The binder covers a largely helical patch on its target, an N-acetyltransferase domain-containing protein. Nonpolar side chains lie exposed there among charged ones, most of them acidic.

Target sequence: MEIEIRKAEREDLPAIIGLFADDLLGGHGDTTEPEAFGVYLSAFEKITASAHQTLFVACIGDEVVGTFQTAVSTSLPGRGSSSLVIEAVQTREDMRGRGIGARMIRHAIAEARERGAAKVRLTSNAVRVDAHRFYERLGFERSHFGFKTQVK

Starting design, a 90-residue minibinder: MEELEKKIISLFREGKLEEVFQVAKDWLDEKYDKDAEGSYKLLKELKIGENIPLKLEVGKTKSNEFFFYIMDENNVVYMTMHFRLKKRKR

Co-folded model of the target and the binder:
Amino acid sequence: MEIEIRKAEREDLPAIIGLFADDLLGGHGDTTEPEAFGVYLSAFEKITASAHQTLFVACIGDEVVGTFQTAVSTSLPGRGSSSLVIEAVQTREDMRGRGIGARMIRHAIAEARERGAAKVRLTSNAVRVDAHRFYERLGFERSHFGFKTQVK
Amino acid sequence: MEELEKKIISLFREGKLEEVFQVAKDWLDEKYDKDAEGSYKLLKELKIGENIPLKLEVGKTKSNEFFFYIMDENNVVYMTMHFRLKKRKR
Repeated sequence: MEIEIRKAEREDLPAIIGLFADDLLGGHGDTTEPEAFGVYLSAFEKITASAHQTLFVACIGDEVVGTFQTAVSTSLPGRGSSSLVIEAVQTREDMRGRGIGARMIRHAIAEARERGAAKVRLTSNAVRVDAHRFYERLGFERSHFGFKTQVK
Repeated sequence: MEELEKKIISLFREGKLEEVFQVAKDWLDEKYDKDAEGSYKLLKELKIGENIPLKLEVGKTKSNEFFFYIMDENNVVYMTMHFRLKKRKR
């Protein structure tokens, strides 16, 4: 089986939403209920309109088996350096253990190189111990802490 | 696709939901040489005389599953249809 990575198209949205809705550990509150589709389509349109974000799918044949997003940011520290941030990584549950995650992460690293980013970074939910080891095997360092707060 | 969209939206405005469903089924049957089976769900009705722009979105989750969405320009969903393609019995 060959894994292909490509930019997501709007036809992919039901499959992508399904990946997030099936991830109970993620706690994102995602749903495949038809009523919610328009909200996801609106978000997809915003992502597609951005020059700094890209949504990808991993496919085997006609089936979406994984997804991830990239976002490029530039900061003045590091003499105007850029980072590529990987977000929203998900593999279809029944397709795990087949190297799809590694293929997606390697694609993101290649994109970072092509775009001249100095580094690739991501955050992983603290409760996902297996994900931490996975990223370390791919060369990521746990060098920083992530902090978040709700905006009220 | 533009012809499908026009026909479906016209029937939807007339409240002919079973005909909307049948048109979508026929389109899938012809395109894939299959016997699509499915259901639909009405989520929101047009008010009498309401003439807002509507659009048709089509997506799939697997090679044999399709979703159709009728929505307005703000992506509010009015009707959904879900189909699974089956082998024809002939």

The target's helices supply nonpolar Pro14, Ala15, Pro34, Phe37 and Leu41, along with Arg10, Glu11, Glu35, Gly38, Ser42 and Glu45. Its Glu63 lies on a strand, and its Asp62 and Arg92 lie in loops. All structures and changes in binding described here are computed, not measured. Every mutation is in the binder, and each mutant is made from and compared with the best design so far, initially the starting design.

## Mutant 1

Does the binder gain or lose affinity with leucine 43 to tyrosine plus glutamate 57 to lysine?

Prediction: It loses affinity. The binder's Leu43, in a loop, rests against target Pro34 and Glu35, while its Glu57, on strand 2, forms a salt bridge with target Arg10 and touches Leu41. The mutant cannot be placed reliably on the target. Lysine may repel Arg10, but the effects of the two mutations cannot be separated.

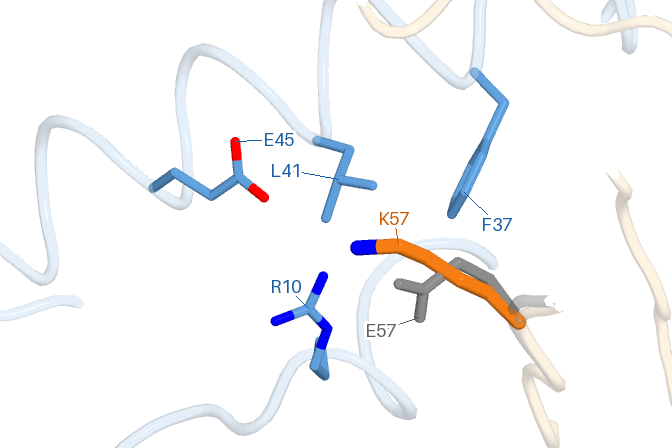
Glutamate 57 to lysine, overlaid on the earlier pose, with the old side chain gray, the new one orange, and target Arg10, Phe37, Leu41 and Glu45 blue. The close-ups each come from a single predicted structure, whose polar contacts are dashed; the text goes by what most predictions agree on, which may be fewer bonds.

## Mutant 2

Is it true that leucine 43 to serine would leave binding unaffected?

Prediction: No, binding would drop sharply. No trustworthy complex emerges. Small, polar serine probably cannot replace leucine's nonpolar contact with the ring of target Pro34 and with neighboring Glu35.

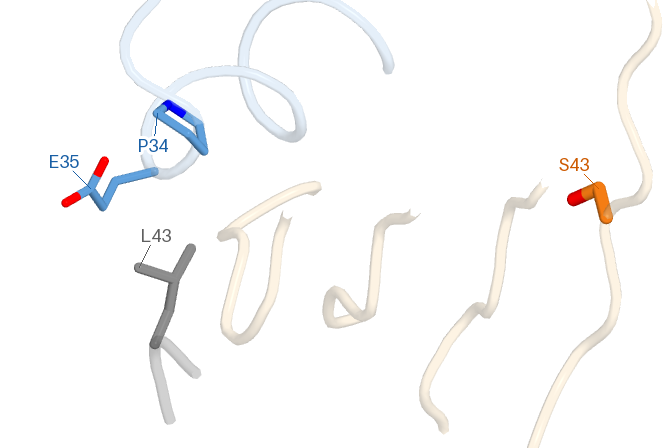
Leucine 43 to serine, overlaid on the earlier pose beside target Pro34 and Glu35.

## Mutant 3

If built, would the lysine 60 to valine mutant beat the best design so far?

Prediction: Probably not; it would fall far short. On strand 2, the binder's Lys60 makes a backbone-to-backbone hydrogen bond with target Glu11 and a salt bridge with target Asp62. The mutant's placement is uncertain, but short, uncharged valine cannot form that bridge, a likely cause of the loss.

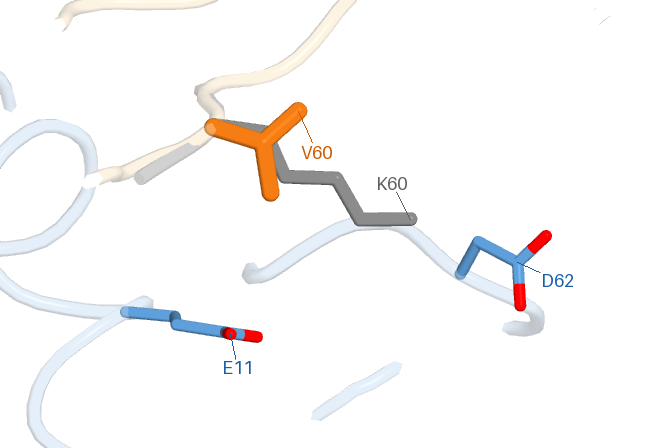
Lysine 60 to valine, with target Glu11 and Asp62.

## Mutant 4

Could tyrosine 69 to phenylalanine weaken the interaction?

Prediction: Unlikely; it should stay similar. The binder's Tyr69, on strand 3, lies against target Phe37. Phenylalanine keeps that contact and also meets target Pro34, suggesting that the hydroxyl is dispensable. The mutation is not carried forward.

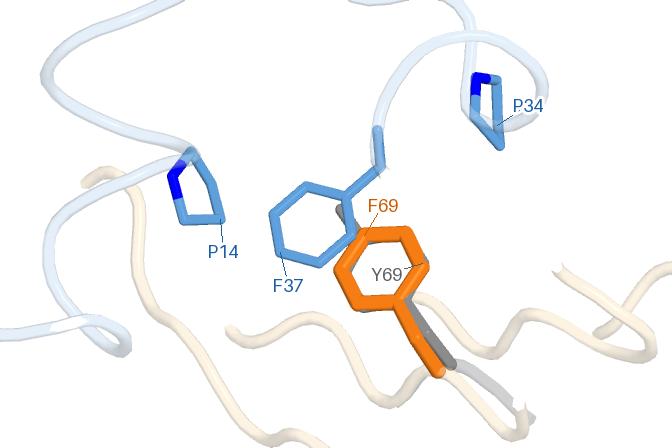
Tyrosine 69 to phenylalanine, with target Pro14, Pro34 and Phe37.

## Mutant 5

Does asparagine 75 to methionine with valine 77 to alanine improve binding, or is the pair a liability?

Prediction: It is a serious liability. The binder's loop residue Asn75 sits against target Gly38 and Leu41 and hydrogen-bonds to Ser42 and Glu45, whereas its Val77 only grazes target Pro34 and Gly38. Losing asparagine's amide could explain the result, but the mutant has no dependable bound model and neither mutation is tested alone.

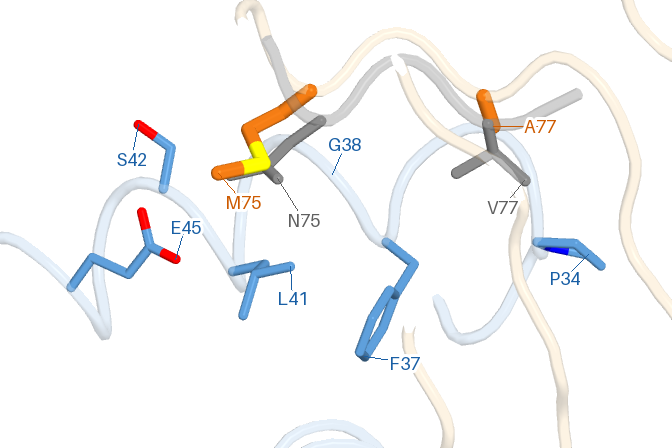
Asparagine 75 to methionine and valine 77 to alanine, with target Pro34, Gly38, Leu41, Ser42 and Glu45.

## Mutant 6

Does glutamate 57 to alanine with tyrosine 69 to phenylalanine bring about stronger binding?

Prediction: No, binding is expected to weaken. The new contacts are unresolved. Since Phe69 alone is about neutral in the binder, suspicion falls on Ala57, which has no charge to pair with target Arg10.

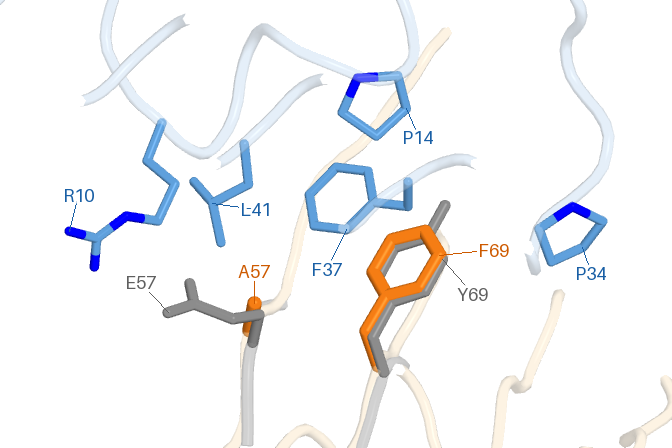
Glutamate 57 to alanine and tyrosine 69 to phenylalanine, with target Arg10, Pro34, Phe37 and Leu41.

## Mutant 7

Is affinity gained or lost with leucine 43 to aspartate plus threonine 61 to valine?

Prediction: Affinity falls. The binder's Thr61, on strand 2, contacts target Pro14 and Ala15, and valine is similar in size. Aspartate would put a negative charge where leucine meets target Pro34 and acidic Glu35. That seems unfavorable, but the mutant's fit is uncertain and either mutation could contribute.

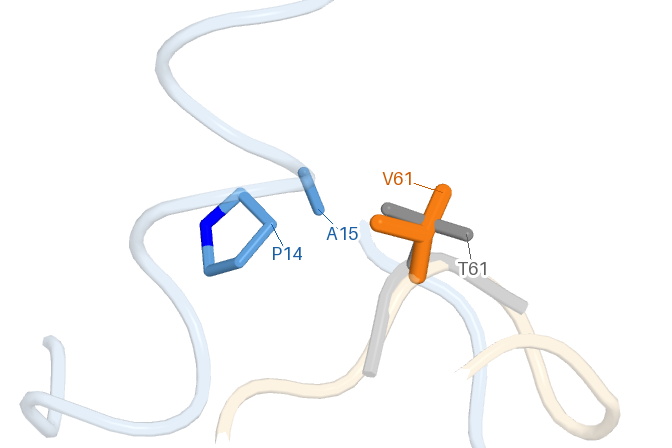
Threonine 61 to valine, with target Pro14 and Ala15.

## Mutant 8

Is it true that glutamate 57 to aspartate would leave binding unchanged?

Prediction: No, binding would drop. Aspartate keeps the charge but is one carbon shorter. No reliable structure shows its contacts, but the binder plausibly needs glutamate's length to reach target Arg10 and Leu41.

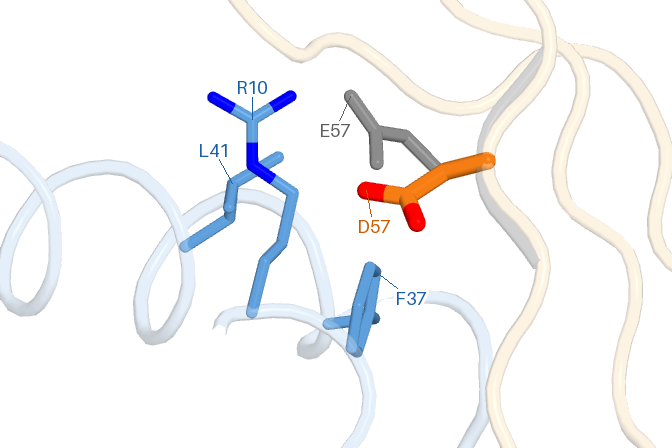
Glutamate 57 to aspartate, with target Arg10, Phe37 and Leu41.

## Mutant 9

Would a binder built with lysine 55 to arginine outdo the best design so far?

Prediction: Probably not; they would be about even. The binder's Lys55, on strand 2, only brushes target Leu41 and Glu45. Arginine comes near the similarly charged target Arg10, while binder Ser63 gains contact with target Glu63. These effects may be minor or may cancel. The starting design remains the best so far.

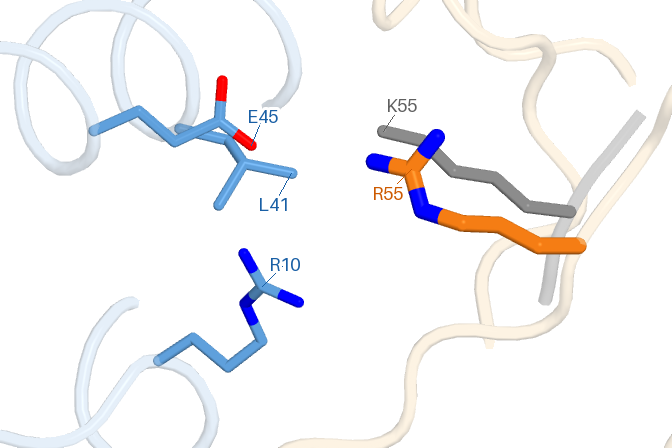
Lysine 55 to arginine, with target Arg10, Leu41 and Glu45.

## Mutant 10

Could glutamate 57 to aspartate with asparagine 75 to tyrosine weaken the interaction?

Prediction: Yes, the pair likely weakens it. No convincing bound arrangement is found. Bulky tyrosine may disrupt the hydrogen bonds to target Ser42 and Glu45, but the binder's Asp57 is already unfavorable alone, so tyrosine's share is unknown.

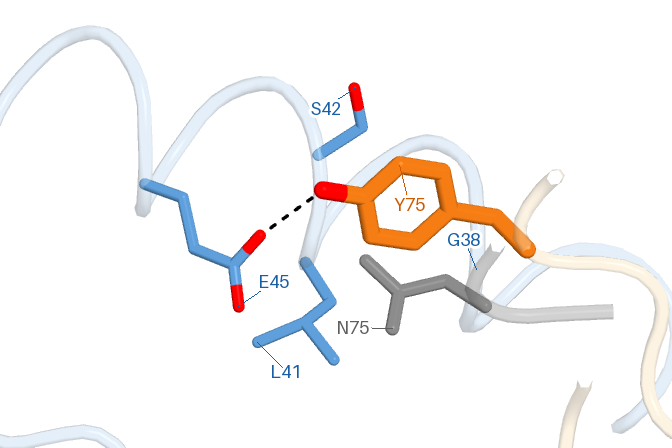
Asparagine 75 to tyrosine, with target Gly38, Leu41, Ser42 and Glu45.

## Mutant 11

Does threonine 61 to alanine improve binding, or is it a liability?

Prediction: It improves binding greatly. Threonine touches target Pro14 and Ala15; alanine keeps only Pro14, and the binder's Phe67, on strand 3, now meets that proline too. The smaller side chain may let the binder's sheet settle closer to the target helix. This mutant becomes the best design so far.

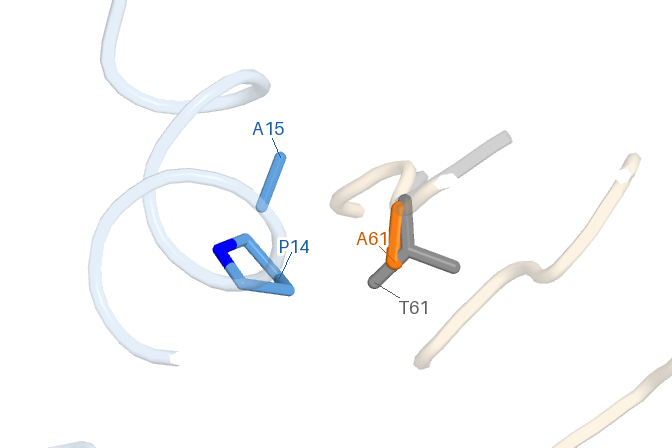
Threonine 61 to alanine, with target Pro14 and Ala15.

## Mutant 12

Does lysine 55 to histidine give stronger binding than the best design so far?

Prediction: No; binding roughly matches it. With Ala61 in place, the binder's Lys55 forms a salt bridge with target Glu45. Histidine gives this up and merely skims target Leu41, so the bridge appears to contribute little. Lysine stays.

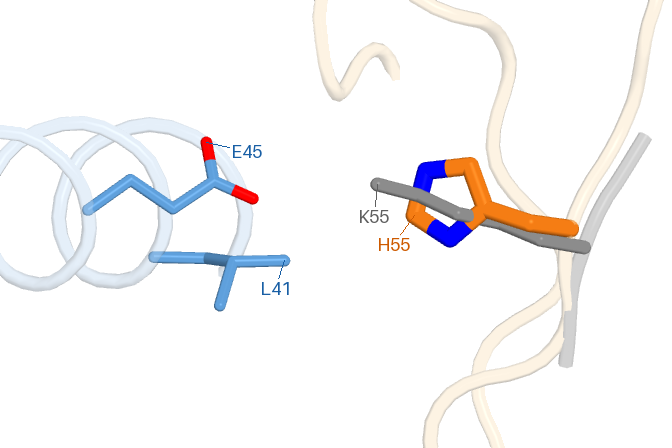
Lysine 55 to histidine, with target Leu41 and Glu45.

## Mutant 13

Does the tyrosine 69 to aspartate mutant gain or lose affinity?

Prediction: It loses a great deal of affinity. Its position on the target is unresolved. A small, charged group replaces the ring that lies against target Phe37. Given that phenylalanine is tolerated, the ring's nonpolar surface is probably what matters.

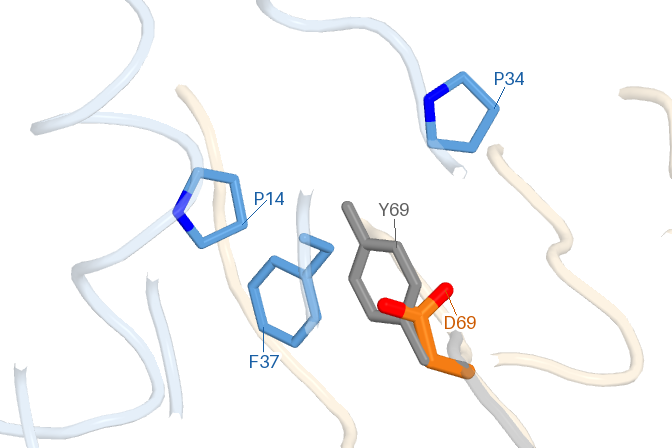
Tyrosine 69 to aspartate, overlaid on the earlier pose beside target Pro14, Pro34 and Phe37.

## Mutant 14

Is it true that glutamate 57 to tyrosine with tyrosine 69 to phenylalanine would leave binding unaffected?

Prediction: No, binding would drop steeply. The complex cannot be modelled with confidence. The binder's Tyr57 is the likelier cause, since it adds bulk and removes the charge that pairs with target Arg10, while phenylalanine at 69 is about neutral in the starting design.

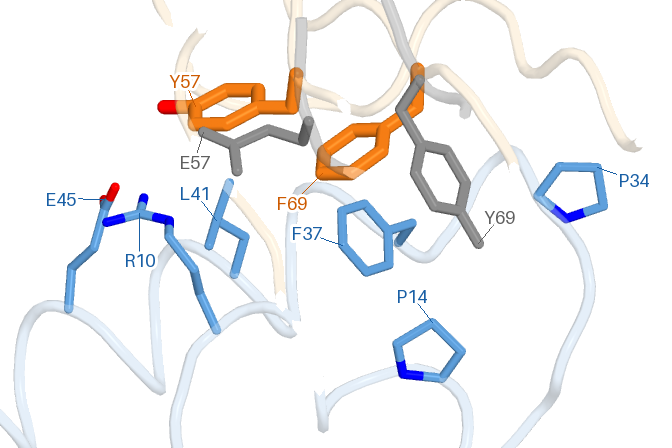
Glutamate 57 to tyrosine and tyrosine 69 to phenylalanine, overlaid on the earlier pose beside target Arg10, Pro34, Phe37 and Leu41.

## Mutant 15

If built, would a mutant with lysine 62 to arginine and phenylalanine 67 to tyrosine beat the best design so far?

Prediction: Most likely, yes. On strand 2, the binder's Lys62 scarcely reaches target Glu63 and Arg92, whereas arginine lies against Arg92 despite their like charges. Flat arginine groups can stack, which may offset the repulsion. Binder Tyr67 keeps the contact with target Pro14. Elsewhere, binder Glu57 now packs against target Arg10, and binder Lys60 hydrogen-bonds to the backbone of target Asp62. Neither mutation can be credited alone, and both are carried forward.

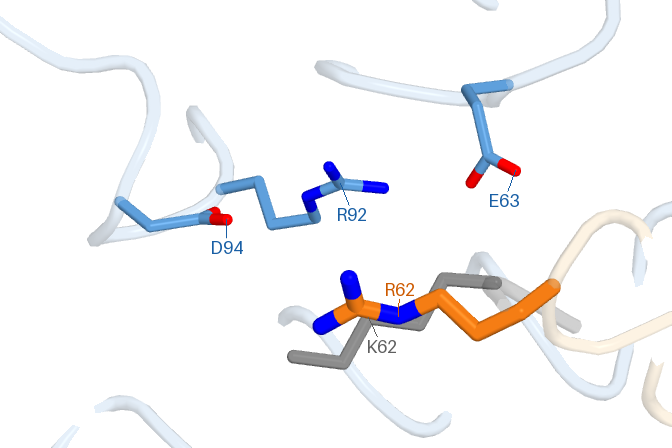
Lysine 62 to arginine, with target Glu63, Arg92 and Asp94.

## Mutant 16

Could lysine 60 to arginine weaken the interaction?

Prediction: Unlikely; it should strengthen it. Arginine retains the backbone hydrogen bond with target Glu11 and the salt bridge with target Asp62, trading the hydrogen bond to Asp62's backbone for packing against that residue. Binder Arg62 and Ser63 also gain contact with target Glu63. The broader charged group may fit this acidic stretch more snugly. The mutation is kept.

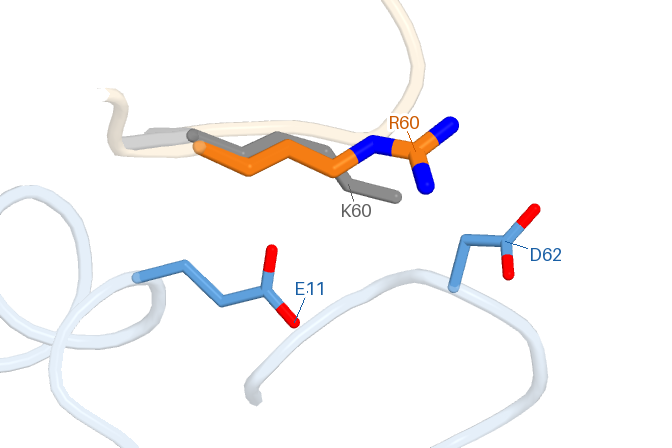
Lysine 60 to arginine, with target Glu11 and Asp62.

## Mutant 17

Does leucine 43 to proline with valine 77 to isoleucine improve binding, or is the pair a liability?

Prediction: It is a liability. Proline keeps leucine's contact with target Glu35 but loses Pro34. Isoleucine, like valine, only grazes target Pro34, Phe37 and Gly38, adding a light touch on Glu35. Binder Lys41 loses its salt bridge with target Glu35, and binder Ser63 its packing against target Glu63. Proline may reshape the loop, though its effect is not isolated. Neither mutation is kept.

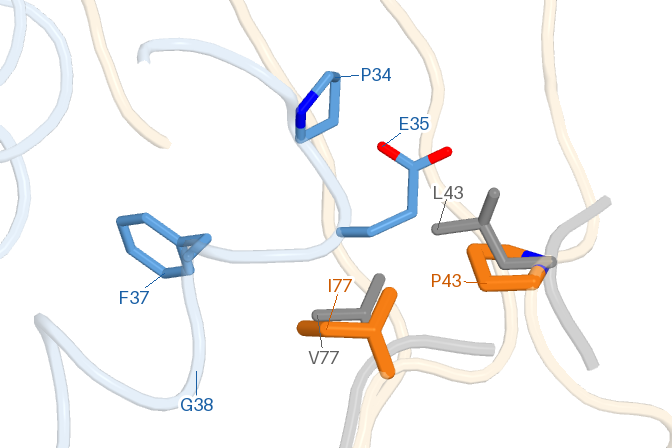
Leucine 43 to proline and valine 77 to isoleucine, with target Pro34, Glu35, Phe37 and Gly38.

## What the target wants

The best design overall is mutant 16, predicted to bind far better than the start. It carries lysine 60 to arginine, threonine 61 to alanine, lysine 62 to arginine and phenylalanine 67 to tyrosine.

Final sequence: MEELEKKIISLFREGKLEEVFQVAKDWLDEKYDKDAEGSYKLLKELKIGENIPLKLEVGRARSNEFYFYIMDENNVVYMTMHFRLKKRKR

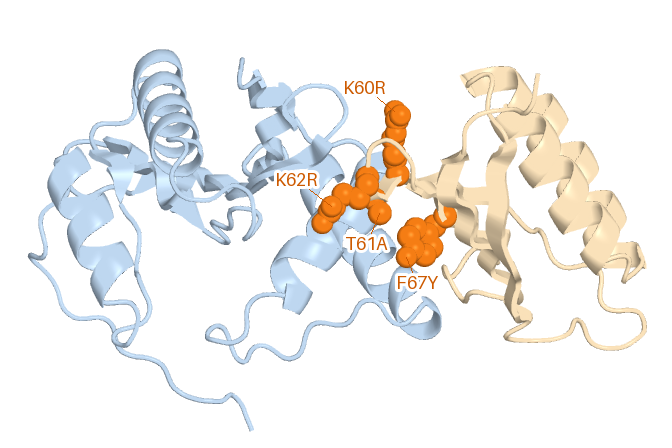
The final complex, with the target pale blue, the binder pale orange and the side chains that differ from the start as orange spheres.

Along the binder's strand 2, the predictions favor long, complementary charges: glutamate at 57 for target Arg10, and a positive residue at 60, preferably arginine, for target Asp62. They strongly favor small alanine over threonine at 61, against target Pro14. Arginine at 62 and tyrosine at 67 are favored as a pair, while position 55 tolerates both substitutions tried.

Over the nonpolar surface, they favor leucine at binder position 43 for target Pro34, and an aromatic ring at 69 for target Phe37. Asparagine at 75, which hydrogen-bonds to target Ser42 and Glu45, seems worth keeping, although the evidence comes only from double mutants.

The predictions argue against shortening or removing the acid at 57, dropping the positive charge at 60, and putting small polar or acidic side chains at 43 or 69.